Scientist: The target is a BON domain-containing protein from a Bryobacteraceae bacterium: MRSLTVLLLGAALSTGVAAQSSDDGRITDEVRRRLAGDPDVKCGACEVDTVNGIVTIRGTVDKEKFRAKAEKLAKKVKGVKGITNELKVKNPL

The starting nanobody, numbered sequentially, is: QVQLQESGGGLVQAGGSLRLSCAASGSISDSDSPTWYRQAPGKQREWVATMNDEGDIRYASSVEGRFTLSRDNAKNTVYLQMNSLKPEDTAVYYCNLLTDYATYWGQGTQVTVSS

Co-folded model of the target and the binder:
Amino acid sequence: MRSLTVLLLGAALSTGVAAQSSDDGRITDEVRRRLAGDPDVKCGACEVDTVNGIVTIRGTVDKEKFRAKAEKLAKKVKGVKGITNELKVKNPL
Amino acid sequence: QVQLQESGGGLVQAGGSLRLSCAASGSISDSDSPTWYRQAPGKQREWVATMNDEGDIRYASSVEGRFTLSRDNAKNTVYLQMNSLKPEDTAVYYCNLLTDYATYWGQGTQVTVSS
């Protein structure tokens, strides 16, 4: 199976002064709550960042279907325009 | 496991219209979430339009009012109607389908808008 590469070159941790919309904080909080509270995804330690409605999710999940579920949960949050899903799968397939 | 094939791209003059299709090899349902992305030469891929599993449709501000995302589950096909095309819409357009199990990508279709 060929993965399409969705890599941002030169990922800067924190401190990046990206312009953020007034809604990004709410989006981050709501996505984080949904990911942490889901019995399959269980992503309380996952990193969630939002810039202008584009949500980036980082962390580890057990299966590809849980990685997909995390993205579906995030897309339910009002104001989410797109997802950059950087979750890793601990047990692929 | 699911294969996606885009079609409908081509060369069109500014102000014109194109309809992109993304045919899936298997059944698609209302719980599947299609997204269109595009990538111009030398630029990063950008999000264009998405439908979540509750039927909410969202568009990038650069295309809102001009592009319409839809789907026909009976035909296993997702569409992107593109009206009032501009040269800056020139890109390879990719279909993405998020299912309950995985995310799948098409190979892309070229759209070129001449001035």

Colleague: All structures and binding outcomes here are computed, not measured.

Scientist: Could the binder edits S31H, S33A and D53N cost it some grip? S31's backbone hydrogen-bonds to target K72, S33 hydrogen-bonds to K75, and D53 forms a salt bridge with K76.

Colleague: Yes, the predicted grip loosens greatly, and the mutant has no reliable pose. Removing a hydroxyl and a negative charge probably leaves those lysines short of partners.

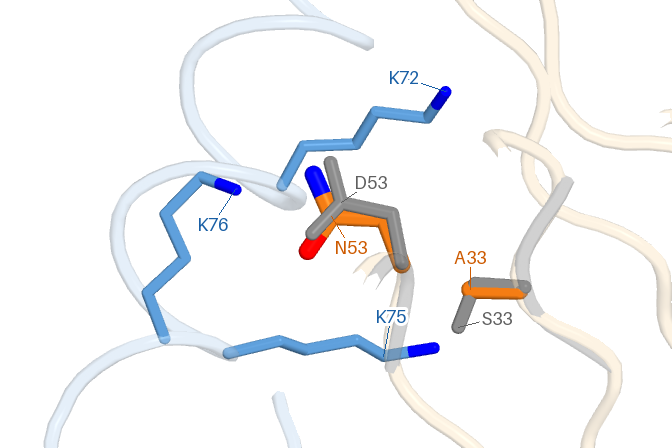
Binder edits D53N and S33A overlaid on the starting pose, with old side chains gray, new ones orange, and target K72, K75 and K76 blue. Dashes in these pictures mark polar contacts in a single prediction; a bond that most other predictions lack is treated as absent in the text.

Scientist: Are T99V, D100K and Y101E expected to enhance or reduce affinity? In CDR3, T99 grazes target A68 and K72, D100 pairs with K72, and Y101 brushes E64, K65 and A68.

Colleague: Expected to reduce it sharply, with no dependable placement. K100 may repel K72, though the other edits could contribute.

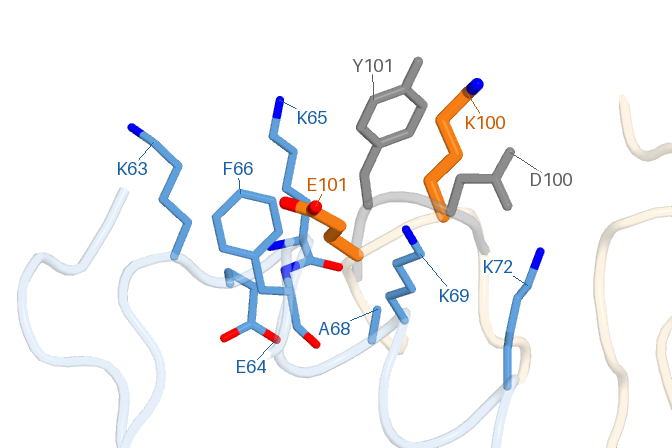
Y101E and D100K overlaid on the starting pose, near target E64, K65 and K72.

Scientist: Are T35S, N52H, R58K and Y101R harmful or helpful? T35 hydrogen-bonds to target K75, N52 to its backbone, and R58 to the backbones of K75, V77 and V80. Y101 makes only glancing contact.

Colleague: Helpful, by prediction, and this mutant becomes the template. H52 rests against K75 and hydrogen-bonds to K81's backbone, K58 lies against K81, S35 has no steady contact, and R101 remains peripheral. Binder W47 and T50 lose hydrogen bonds, and D53 its salt bridge. The new fit around K81 may compensate, but no edit can be singled out.

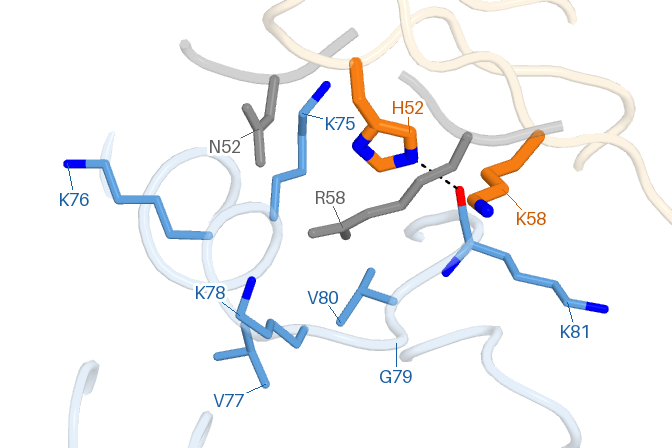
R58K and N52H beside target K75, V80 and K81.

Scientist: Could D100E, lengthening the acid paired with target K72, cost some grip?

Colleague: Yes, the modelled grip loosens. E100 leans on K72 without a salt bridge, and binder R101 comes near the like-charged target K65. Reach apparently matters as well as charge.

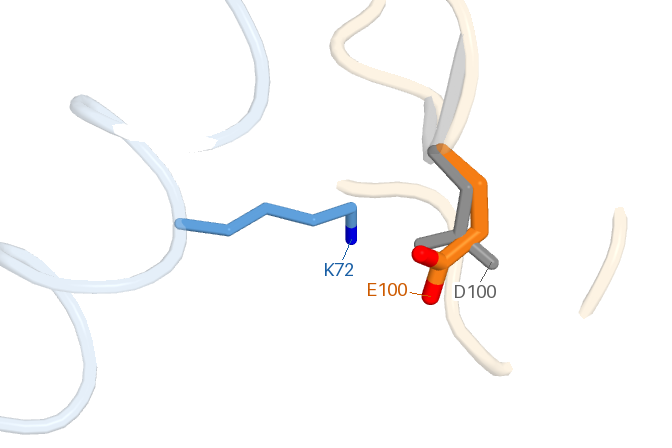
D100E beside target K72.

Scientist: Should S33E, R101D and T103S raise or lower affinity? S33 hydrogen-bonds to target K75, R101 skims E64, K65 and A68, and T103's backbone bonds to E64.

Colleague: Predicted affinity drops steeply, and no convincing pose emerges. Acids might seem to suit this lysine-rich helix, but D101 could also approach E64. The cause remains unresolved.

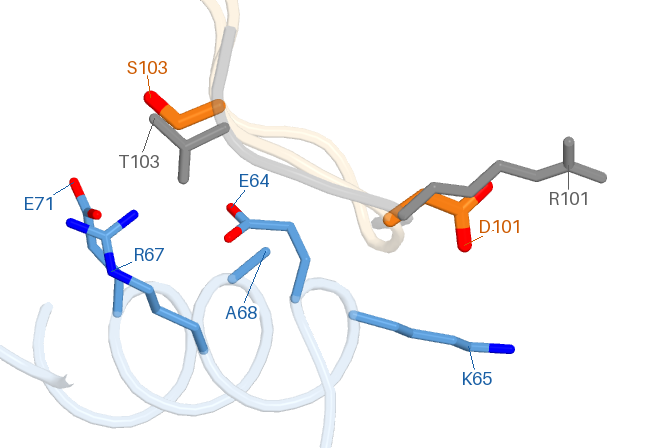
T103S and R101D near target E64, K65 and R67.

Scientist: Do S31Y, T99E and D100G harm or help the complex? They replace the backbone-bonded serine, the lightly touching threonine and the salt-bridging aspartate around target K72.

Colleague: They are predicted to harm it badly, leaving its arrangement uncertain. Glycine cannot pair with K72 and may loosen the loop, and a neighbouring glutamate seems no substitute.

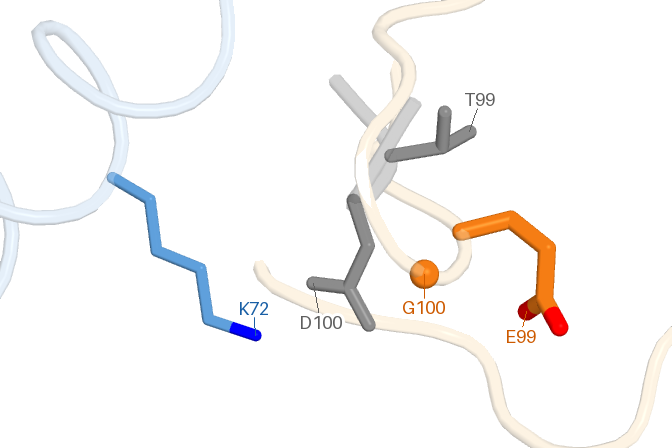
D100G and T99E near target K72.

Scientist: Could R101Y, restoring tyrosine where arginine skims target E64, K65 and A68, weaken the grip?

Colleague: No, the predicted grip tightens, and this becomes the template. Y101 touches the same residues just as lightly, so contacts don't explain the gain. Removing a positive charge near K65 may help.

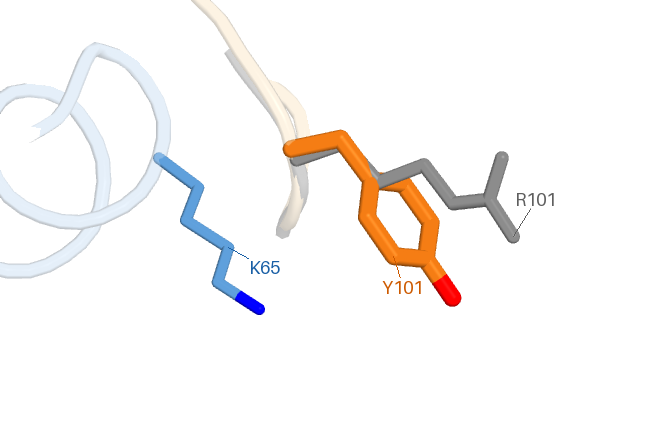
R101Y beside target K65.

Scientist: Are T50S, Y59T and Y101F expected to enhance or reduce affinity? T50 grazes target K75, K81 and G82, Y59 grazes K81, and Y101 sits loosely by K65.

Colleague: Expected to enhance it, and all are carried forward. The new residues still touch only lightly. However, binder M51 gains a backbone hydrogen bond to K75, H52 settles against K81, and D53 regains K76, while L98 loses its packing on K75. CDR2 may seat better, though the credit can't be divided.

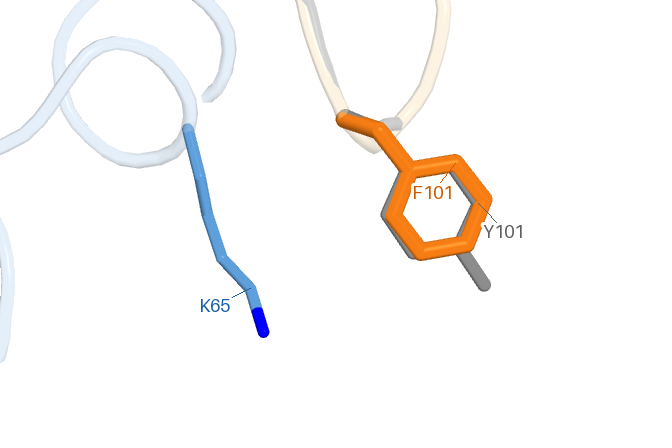
Y101F beside target K65.

Scientist: Are S33L, S50A and L98I harmful or helpful? Both serines brush target K75, and L98 nestles against A68, E71 and K72.

Colleague: Very harmful in the prediction, with no trustworthy pose. Hydroxyls vanish near K75, and isoleucine, branching nearer the backbone, may fit the helix poorly.

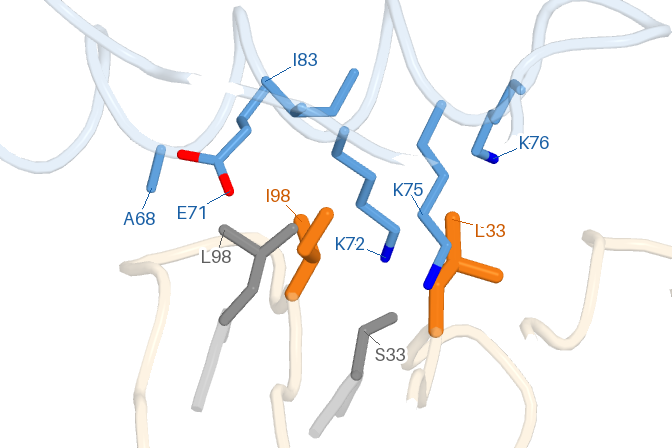
L98I and S33L near target A68, E71, K72 and K75.

Scientist: Could T103Y cost some grip? T103 now hydrogen-bonds to target E64 and R67 and sits against A68.

Colleague: Yes, the computed grip loosens greatly. Y103 instead bonds to E71 and lies against E71 and N85. Binder L98 regains K75, but M51 loses its bond and A102 its contact with E64. The ring seems too large for threonine's niche.

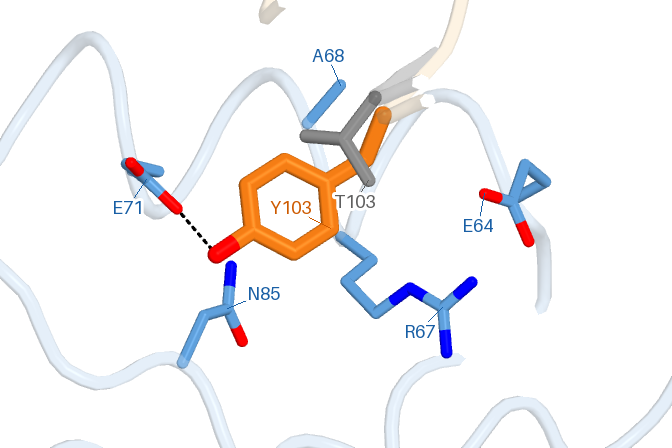
T103Y among target E64, R67, A68, E71 and N85.

Scientist: Should L98P, replacing the leucine against target A68, E71 and K72, raise or lower affinity?

Colleague: It is predicted to lower it drastically, and the binder finds no clear position. Proline lacks leucine's reach and a backbone NH, so both packing and CDR3 shape may suffer.

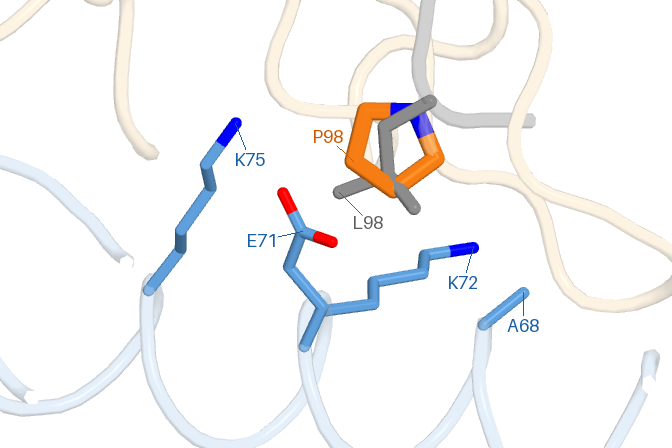
L98P facing target A68, E71, K72 and K75.

Scientist: Do S50E, L98Y, T99Y and T103S harm or help? S50 skims target K75 and K81, L98 and T99 lie by A68 and K72, and T103 bonds to E64 and R67.

Colleague: The predicted harm is large, with no credible pose. The tyrosines may crowd the helix, though the other edits could matter too.

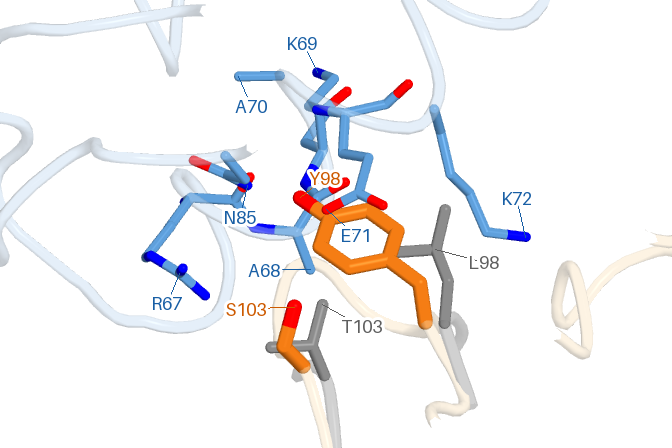
L98Y and T103S overlaid on the template's pose, near target R67, A68, E71 and K72.

Scientist: Could S33E, S50Q, D53Y and L98T loosen the grip? The serines border target K75, D53 pairs with K76, and L98 rests on the helix.

Colleague: Yes, severely in the model, which cannot place the binder reliably. Losing the acid and shortening the leucine plausibly weakens separate anchors at once.

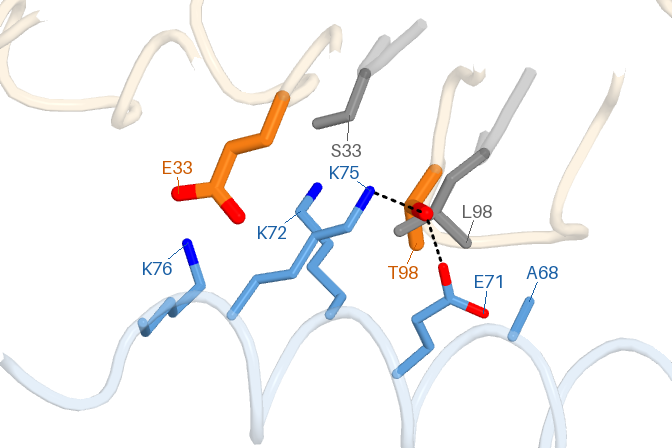
L98T and S33E near target E71, K72, K75 and K76.

Scientist: Are S35I, D53E and L98I expected to enhance or reduce affinity? S35 grazes target K75, D53 bridges to K76, and L98 contacts A68, E71 and K72.

Colleague: Expected to reduce it greatly, without a settled pose. Charge is preserved, so shape is the likelier problem, although L98I is never tried alone.

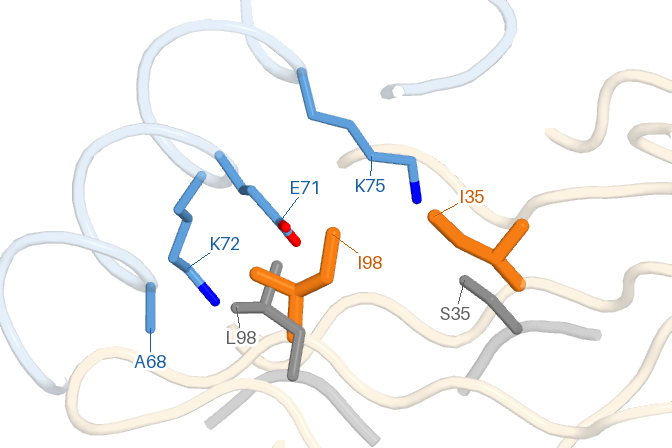
L98I and S35I near target A68, E71, K72 and K75.

Scientist: Are S31G, S35G, D100Y and F101Q harmful or helpful? S31 and D100 hold target K72, while S35 brushes K75 and F101 brushes K65.

Colleague: Predicted to be very harmful, leaving the pose in doubt. K72 loses its acidic partner, and the glycines may make CDR1 too flexible.

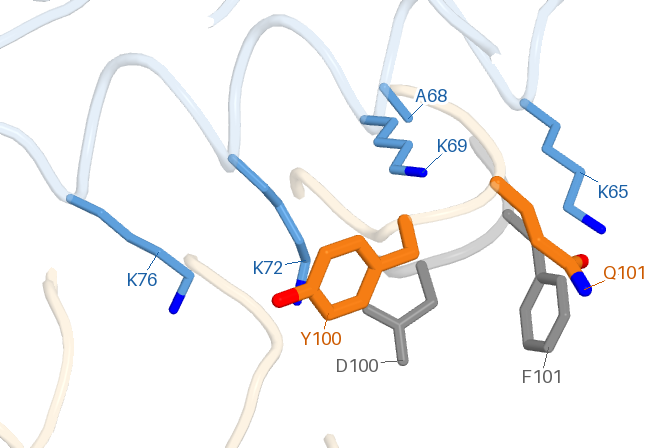
D100Y and F101Q overlaid on the template's pose, near target K65, A68 and K72.

Scientist: Could S50A, L98I, T99V and F101D cost some grip? L98 lies firmly against the target helix, T99 and F101 lightly, and S50 skims K75 and K81.

Colleague: Yes, the predicted grip is far weaker, and no pose stands out. Altered CDR3 packing could be responsible, but these edits can't be disentangled.

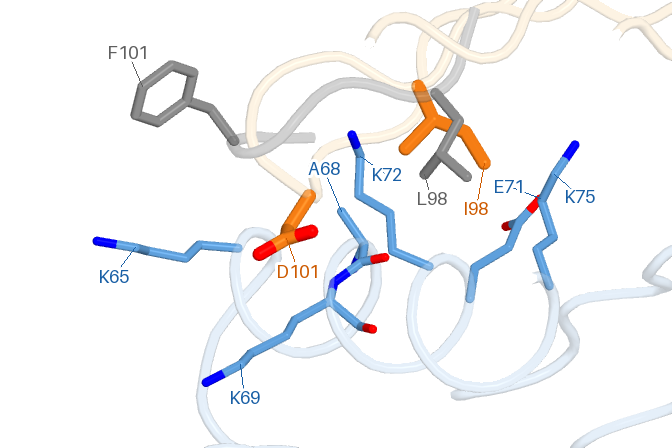
L98I and F101D overlaid on the template's pose, near target K65, A68, E71 and K72.

Scientist: Should H52N raise or lower affinity? H52 lies against target K75, V80 and K81 and hydrogen-bonds to K81's backbone.

Colleague: Predicted affinity falls sharply, with no secure placement. Asparagine held a pose in the starting design, so the ring's importance probably depends on the surrounding edits, perhaps the loss of R58's hydrogen bonds.

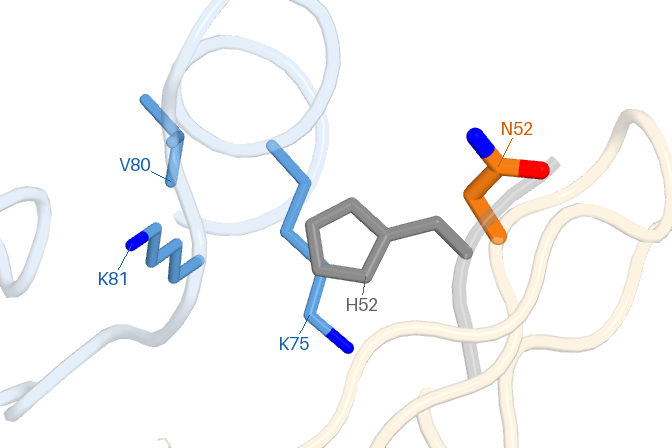
H52N beside target K75, V80 and K81.

Scientist: Which design comes out best?

Colleague: The template carrying T35S, T50S, N52H, R58K, Y59T and Y101F, predicted to bind far better than the start, with a confidently modelled interface: QVQLQESGGGLVQAGGSLRLSCAASGSISDSDSPSWYRQAPGKQREWVASMHDEGDIKTASSVEGRFTLSRDNAKNTVYLQMNSLKPEDTAVYYCNLLTDFATYWGQGTQVTVSS

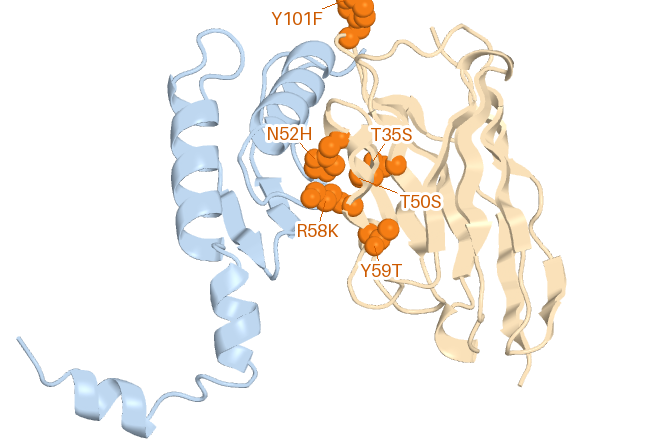
The final complex, with the target pale blue, the binder pale orange, and changed side chains as orange spheres.

Scientist: What does this target want from a binder?

Colleague: Along its helix, the predictions favor leucine at binder position 98 against target A68, E71 and K72, a short acid at 100 for K72, and a small hydrogen-bonding threonine at 103 for E64 and R67. An uncharged aromatic suits 101.

Near the target's loop, they favor histidine at 52 against K75, V80 and K81, with D53 reaching K76 and K58 beside K81. The binder's S31 and M51 backbones bond to K72 and K75. In its framework, W47 covers target I54, K81 and G82, and Y37 bonds to I83's backbone, though neither is varied.

They disfavor proline at 98, glutamate at 100, arginine at 101, tyrosine at 103 and, in this template, asparagine at 52. Replacing the serines at 31 and 33 also fares poorly, but that evidence comes only from combined edits.